Substitutions in a minibinder against Klebsiella variicola quercetin 2,3-dioxygenase

A tryptophan in a proline-containing loop was the landmark of the site on the target, quercetin 2,3-dioxygenase from Klebsiella variicola. The binder was a 90-residue design that met it with two helices. All structures were predicted by computer, and every outcome was computed from the modelled interface rather than measured.

Target sequence (possibly one domain of the protein): MSKPEPSADVLAIQCIALQPQLPGLPIPYWIPNDEGERWLLAGMVMNILARPVDNNQQYEIVTWTGGRDAGLPLHAHQQAQQALYLVAGQASLWLNGQHYQLQTGDYVSIPPGYEVAFRCKAHRTRLLHFISGGALTPALCAAAVPWAGYIQPAGIAAPLSVSQKQTIAGLTALRWAEDSWPTTWPAAGAVSALPGGRRPYVLCKFTQILQIPQG

Starting binder sequence: MSDEDEYSEEELEEIERDYKEEVKRQKENLRKQVGKNLRLIESILNSEGELSEESKEEIKLLLRMIGEIPKLYKKNFKIHKKGYEEQKRR

Folding the sequences together gives this model.
Amino acid sequence: MSKPEPSADVLAIQCIALQPQLPGLPIPYWIPNDEGERWLLAGMVMNILARPVDNNQQYEIVTWTGGRDAGLPLHAHQQAQQALYLVAGQASLWLNGQHYQLQTGDYVSIPPGYEVAFRCKAHRTRLLHFISGGALTPALCAAAVPWAGYIQPAGIAAPLSVSQKQTIAGLTALRWAEDSWPTTWPAAGAVSALPGGRRPYVLCKFTQILQIPQG
Amino acid sequence: MSDEDEYSEEELEEIERDYKEEVKRQKENLRKQVGKNLRLIESILNSEGELSEESKEEIKLLLRMIGEIPKLYKKNFKIHKKGYEEQKRR
Repeated sequence: MSKPEPSADVLAIQCIALQPQLPGLPIPYWIPNDEGERWLLAGMVMNILARPVDNNQQYEIVTWTGGRDAGLPLHAHQQAQQALYLVAGQASLWLNGQHYQLQTGDYVSIPPGYEVAFRCKAHRTRLLHFISGGALTPALCAAAVPWAGYIQPAGIAAPLSVSQKQTIAGLTALRWAEDSWPTTWPAAGAVSALPGGRRPYVLCKFTQILQIPQG
Repeated sequence: MSDEDEYSEEELEEIERDYKEEVKRQKENLRKQVGKNLRLIESILNSEGELSEESKEEIKLLLRMIGEIPKLYKKNFKIHKKGYEEQKRR
């Protein structure tokens, strides 16, 4: 029995990945900053750093690189734990009924079921996106275009179309909100450094634990 | 609101530099990917013994990949060019 021929999209993905950067099994690996599998979605470049097959189905890791107003619109995932880390640039975050302005080094924890959105506010804004449970990355790739570049194209960021949103929501337990960038959500107060102790927060600054090399 | 979110002059210069550099990188990546696939074909042809049916199918797949790479580059370049031209009009 002959094997089915791969589609043009599969071949393009193989070419863009520069011949397999990810191992496909749980062994050690590294990806140089200017290599790896890249996709264009929502006007941003999504660089795939880890899929579930690379780590016994434990997590996915991607980075997003975008310009002003590009972002992921408001959504909630019923199964996935997500985290965001602002690597470079500036971003707005919508989380659980509030609106935040992220600084480089900020870390965001997003449990399943919470509504979240982010939006880039500077050229070459970059976020690290950690995902556990829910297989979000395959759903995103199904709505994306294979990308041979390293940064987002210039110009007005292309928002997700209705068709792209439907494709993603059909492949993972994600639900898009009707209002993608709610203007009525209140700004959250900044959490200042406190003498003697820390207070419980929805967000926590994570500037000292994880450093990501830049090029 | 939208005026407050527009790029600075410094950012616009960076965008132009990035566009030119990205065009160069994509052309280099195309060349590297085609060359890599050709070297893989050469490796299969240099193996000892008769070329198996599995090896023939692998070569056929690699040749298809070489044909698809320029099409992907063309699609990506159109997106970059359109975005850059749109940015210049703003």

In the starting model, binder helix 2 ran past that tryptophan, Trp147, and a nearby target helix. Binder helix 1 lay against target residues Ala148 to Ile151, His123 and Arg124, while the binder's N-terminal loop reached target Arg68. This design served as the first lead.

1. With Asn76Ser applied, predicted binding to the target was reduced. In helix 2, Asn76 had rested against target Trp147 and hydrogen-bonded to the backbone of Pro146 and Ala148. The shorter serine only grazed this loop, and the binder shifted, losing the contacts of its Gln26 with target Ala148 and Gly149. The amide probably helped hold the binder in register.

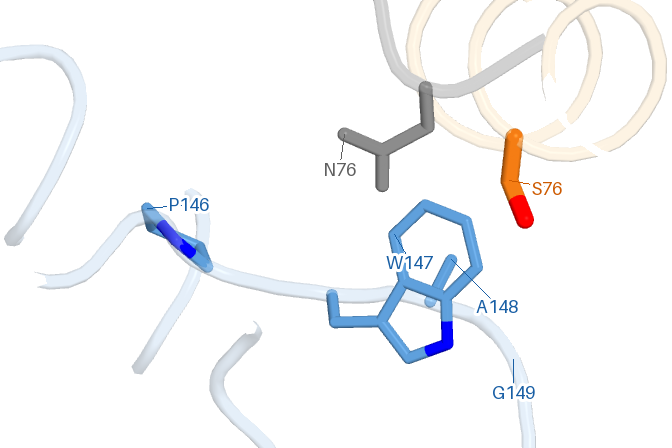
Asn76Ser beside target Pro146, Trp147, Ala148 and Gly149, with the old side chain in gray, the new one in orange and target residues in blue. In every panel, a dashed line is a polar contact in that particular model; the text follows the consensus of the predictions, so the two can differ.

2. Computed affinity following Glu11Asp + Ile79Ala, with the current lead as reference, decreased. Glu11 in helix 1 had formed a salt bridge with target Arg68 and a hydrogen bond to the His123 backbone; aspartate, with the same charge but less reach, kept neither. In helix 2, Ala79 still touched target Trp147 and Pro153 but lost Leu40. Either shortening could have caused the decline.

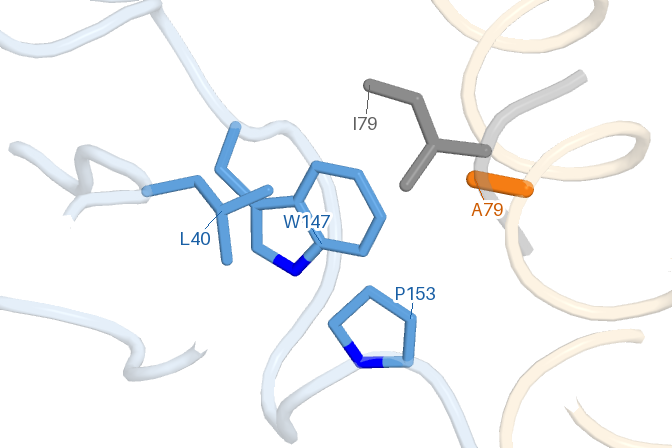
Ile79Ala with target Leu40, Trp147 and Pro153.

3. The Glu4Asp candidate was predicted to bind about as strongly as the current lead. Neither side chain at this N-terminal loop position made a lasting contact with the target, so trimming a methylene presumably mattered little. The substitution was not kept.

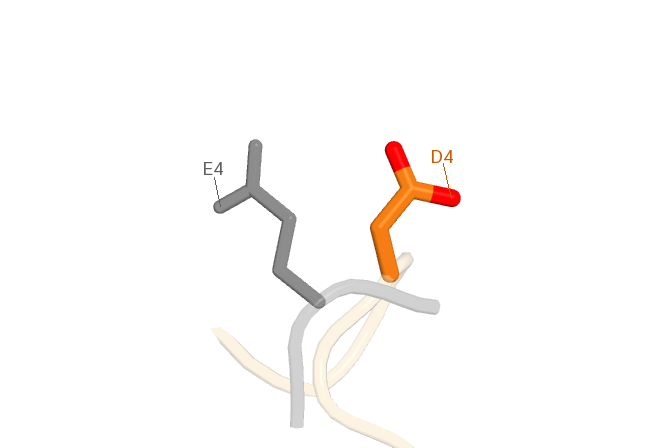
Glu4Asp, with no target residue near enough to be drawn.

4. The takeaway for Tyr7His + Lys36Arg was that modelled binding held steady. In the N-terminal loop, His7 stayed against target Arg68 but lacked the tyrosine's hydrogen bond to that residue's backbone and its contact with His123. In helix 1, Arg36 lost the lysine's hydrogen bond to the target Leu18 backbone. These contacts appeared dispensable, and the lead was unchanged.

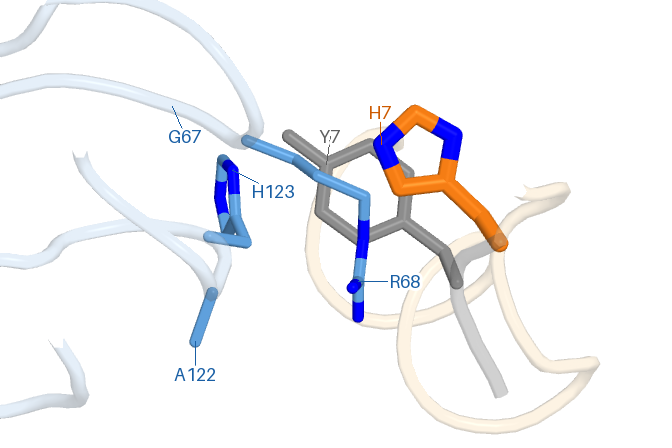
Tyr7His with target Gly67, Arg68, Ala122 and His123.

5. With Asn37His applied, binding was expected to be maintained. This helix 1 position had no stable partner on the target before or after. Elsewhere, binder Tyr73 gained contact with target Leu18, while contacts with target Cys15 and Ile156 lapsed. The candidate was set aside.

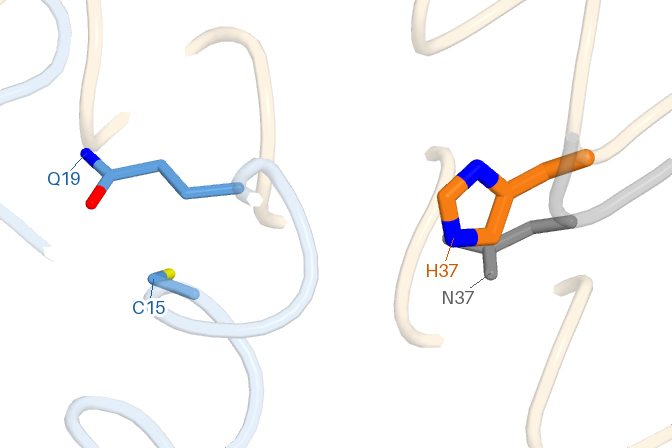
Asn37His with target Cys15 and Gln19.

6. Predicted affinity following Asp5Gln + Glu11Trp fell sharply relative to the current lead. Binder Asp5, in the N-terminal loop, had formed a salt bridge with target Lys121, and binder Glu11 had tied helix 1 to target Arg68 and His123. The candidate could not be placed reliably, so its new contacts were unknown. Removing two acids beside basic target residues and adding a bulky indole were both plausible causes.

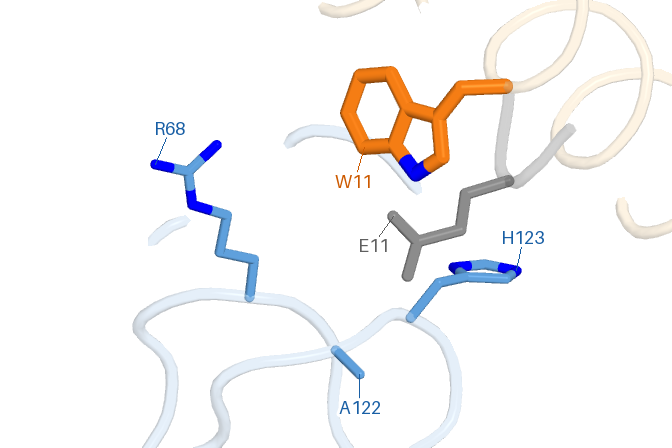
Glu11Trp with target Arg68, Ala122 and His123.

7. The Glu22Phe + Lys36Leu candidate was predicted to bind far less strongly than the current lead. Glu22 in helix 1 had lain along target Gly149 to Ile151, hydrogen-bonding to the backbone of Tyr150 and Ile151, and binder Lys36 had bonded to the target Leu18 backbone. Neither new side chain could make such bonds, and no trustworthy binding arrangement emerged. Since candidate 4 had tolerated losing the Lys36 bond, suspicion fell on Phe22.

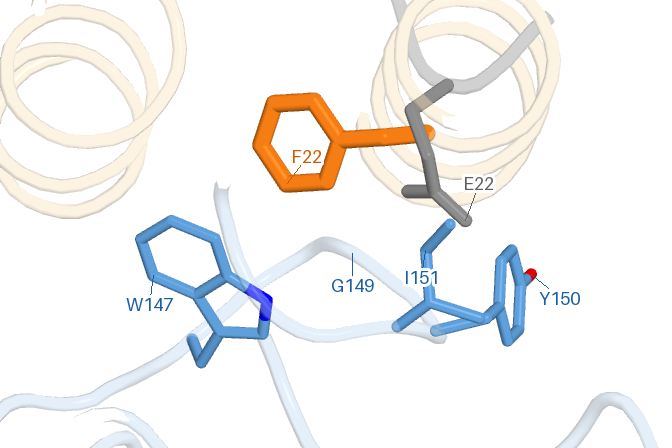
Glu22Phe, laid onto the earlier design's pose, with target Trp147, Gly149, Tyr150 and Ile151.

8. For Asp5Gln alone, the takeaway was that computed binding held steady, and the lead stayed. Glutamine only brushed target Arg68, giving up a backbone hydrogen bond there and the Lys121 salt bridge, but it also removed a negative charge close to target Asp69. This tolerance suggested that Glu11Trp, alone or in combination, lay behind the large loss in candidate 6.

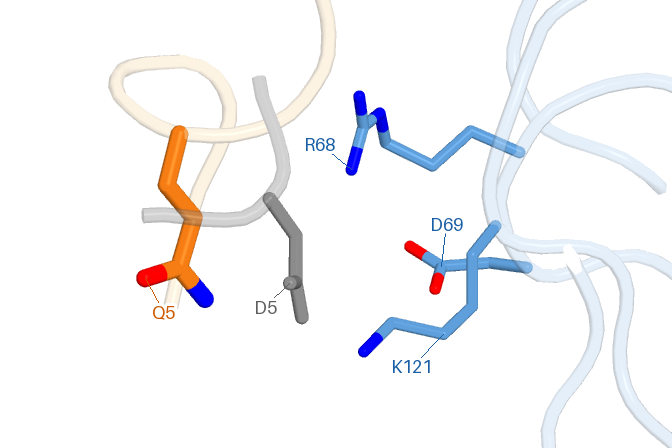
Asp5Gln with target Arg68, Asp69 and Lys121.

9. With Glu22Asp + Gln33Arg applied, predicted binding was enhanced, and this candidate became the current lead. Asp22 preserved the glutamate's packing and its hydrogen bonds to the target Tyr150 and Ile151 backbone, using a shorter, less flexible side chain. Farther along helix 1, Gln33 had only skimmed the target helix, whereas Arg33 hydrogen-bonded to the target Ile16 backbone and lay against Ile16 and Gln19. Either change could have helped, and their effects were not separated.

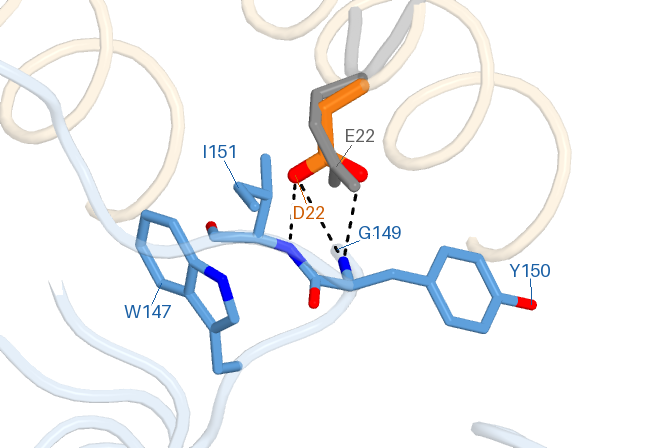
Glu22Asp with target Trp147, Gly149, Tyr150 and Ile151.

10. Modelled affinity following Gln26Met, with the current lead as reference, increased. Both side chains at this helix 1 position sat against target Ala148 and Gly149, but methionine may have covered these small residues without the cost of burying a polar amide. In helix 2, Ile69 gained contact with target Ala17, and binder Tyr73 with target Leu18 and Ala148, although some packing elsewhere was lost. Met26 was carried forward alongside Asp22 and Arg33.

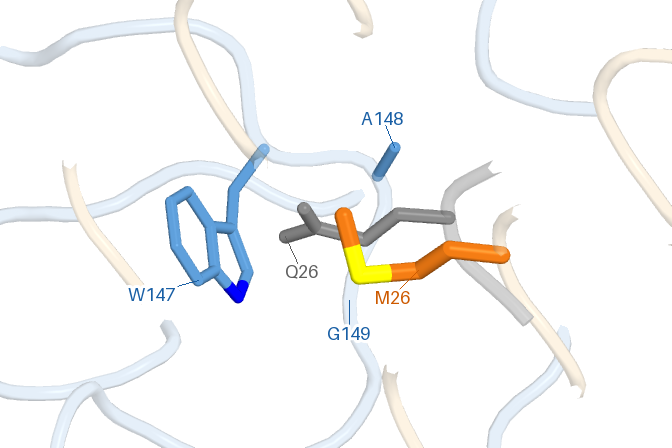
Gln26Met with target Trp147, Ala148 and Gly149.

11. The Arg64Glu candidate was expected to bind about as strongly as the current lead. In that lead, Arg64 of helix 2 formed a salt bridge with target Asp9 and leaned on Ile13. Glutamate lost the bridge and scarcely reached Ile13, which suggested that this ion pair contributed little overall. Arginine was retained.

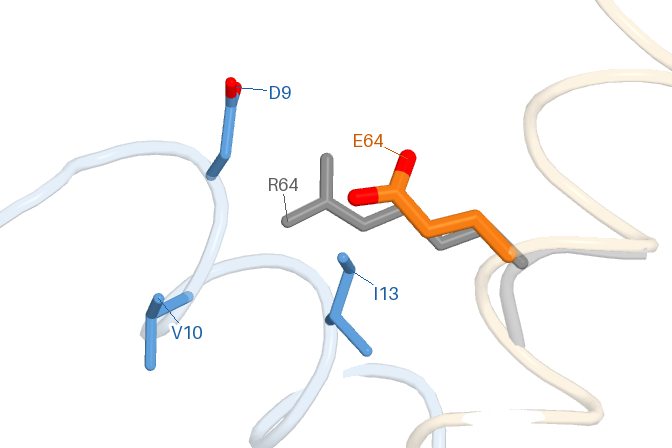
Arg64Glu with target Asp9, Val10 and Ile13.

12. The takeaway for Ser43Ala was that predicted binding held level. Alanine generally suits a helix, but neither residue at this helix 1 position engaged the target. The binder's C-terminal end merely traded contacts around target Gly155 and Ile156, and the substitution was not adopted.

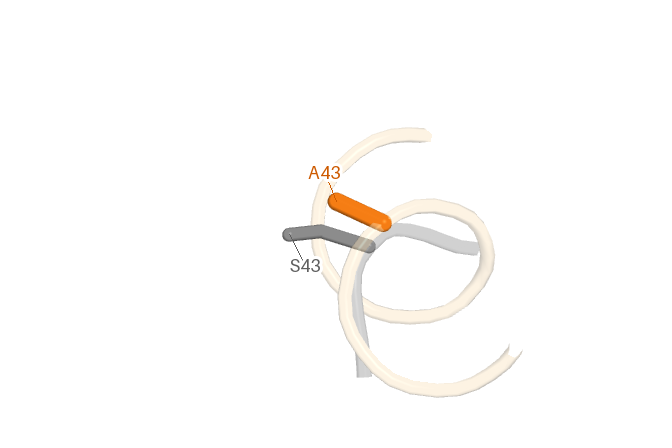
Ser43Ala, with no target residue close enough to appear.

13. With Arg64Glu + Asn76Ser applied, computed binding was maintained, leaving the lead in place. Glu64 made no stable target contact. Ser76 lost the hydrogen bond to target Pro146 but, unlike in candidate 1, kept the bond to the Ala148 backbone and packed against Trp147 and Ala148. Serine therefore seemed tolerable when the surrounding interface held it within reach of the loop.

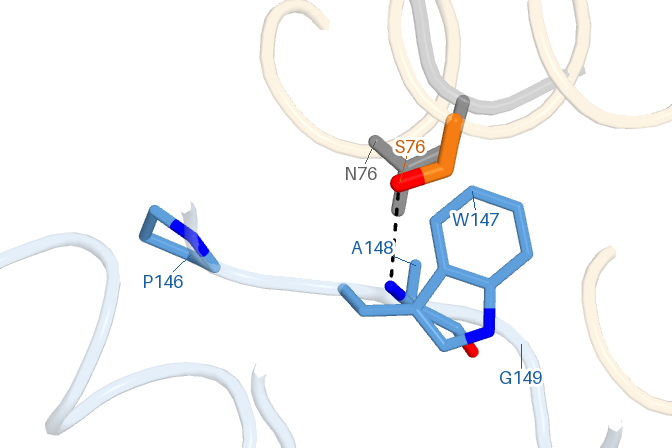
Asn76Ser with target Pro146, Trp147, Ala148 and Gly149.

14. Predicted affinity following Asp5Trp + Leu72Trp stayed near that of the current lead. Trp5 exchanged a backbone hydrogen bond with target Arg68 for packing against Arg68 and Asp69 and a hydrogen bond to Asp69. In helix 2, Trp72 kept the leucine's contacts with target Leu18 and Pro146, lost Gln14, and reached Trp147 and Ala148. Neighbouring binder residues lost packing on the target helix and the bond to Pro146, perhaps offsetting these gains. Neither substitution was kept.

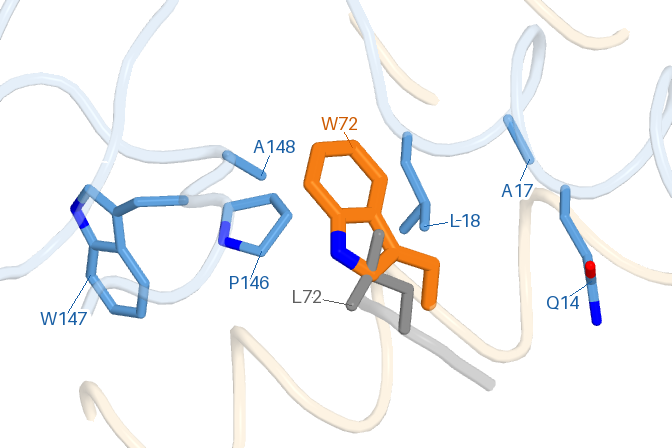
Leu72Trp with target Gln14, Ala17, Leu18, Pro146, Trp147 and Ala148.

15. The Asp22Phe candidate was modelled as binding far less strongly than the current lead. Phenylalanine lost the aspartate's whole hold on target Gly149 to Ile151, including the hydrogen bonds to the backbone, and binder Met26 came away from target Ala148 and Gly149. New contacts from binder Ile15 and His80 did not compensate. Made alone, this substitution supported the inference from candidate 7 that this stretch of backbone wanted a hydrogen-bond acceptor rather than an aromatic ring.

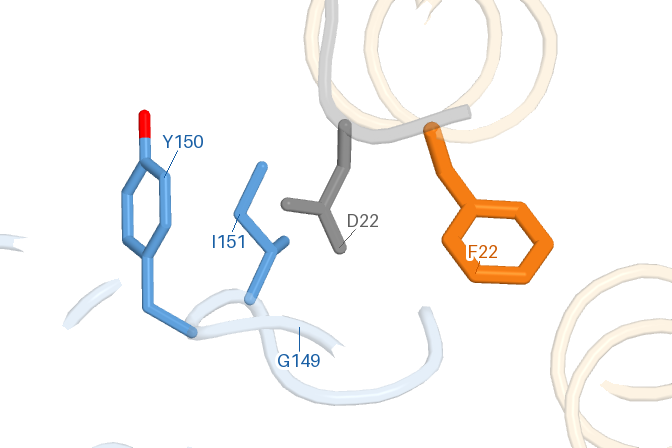
Asp22Phe with target Gly149, Tyr150 and Ile151.

16. For Glu14Leu, the takeaway was that expected binding held steady. Both side chains at this helix 1 position made only glancing contact with target His123, probably too little for a hydrophobic replacement to pay off. The lead was unchanged.

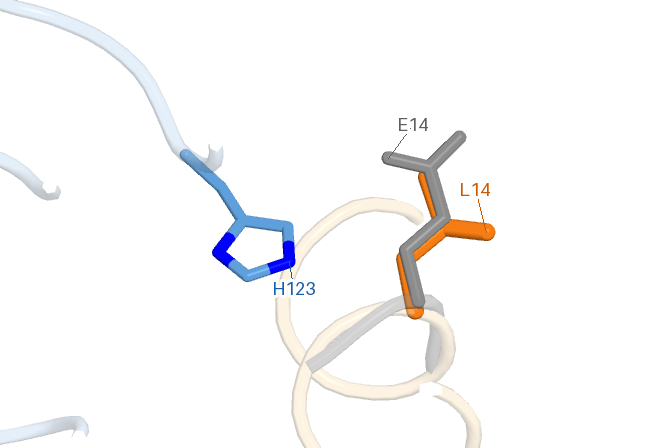
Glu14Leu with target His123.

The best design overall was candidate 10, which carried Glu22Asp + Gln26Met + Gln33Arg and was predicted to bind far better than the starting design. In its confidently modelled interface, binder Arg33 hydrogen-bonded to the target Ala17 backbone and lay against Leu18 and Gln19.

Final binder sequence: MSDEDEYSEEELEEIERDYKEDVKRMKENLRKRVGKNLRLIESILNSEGELSEESKEEIKLLLRMIGEIPKLYKKNFKIHKKGYEEQKRR

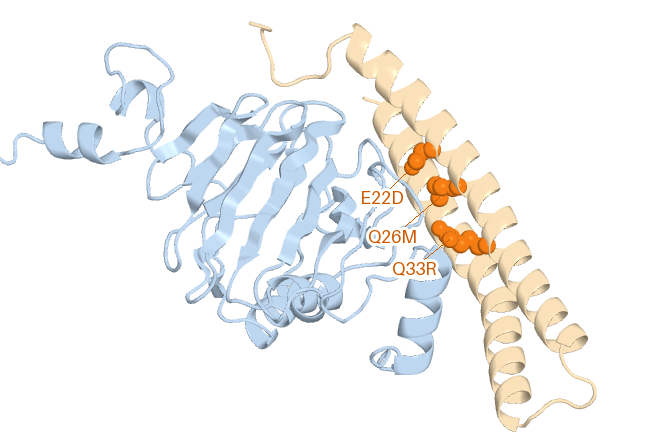
The whole final complex, with the target in pale blue, the binder in pale orange and the side chains that differ from the start as orange spheres.

Against this target, the predictions most clearly favored a carboxylate at binder position 22, facing the backbone of target Tyr150 and Ile151, and methionine at position 26 over target Ala148 and Gly149. Arginine at position 33, reaching the end of the target helix, was favored jointly with Asp22. Asparagine was the safer choice at position 76, where the bond to target Ala148 seemed to matter more than that to Pro146. Glutamate at position 11, spanning target Arg68 and His123, and isoleucine at position 79, against target Trp147 and Pro153, also looked worth keeping, although that evidence came from paired substitutions.

The predictions disfavored phenylalanine at binder position 22 and, less certainly, tryptophan at position 11, while changes at the rim or away from the interface brought no clear gain. They favored a binder that held the target's loop backbone with polar side chains of suitable reach and placed nonpolar packing beside those hydrogen bonds.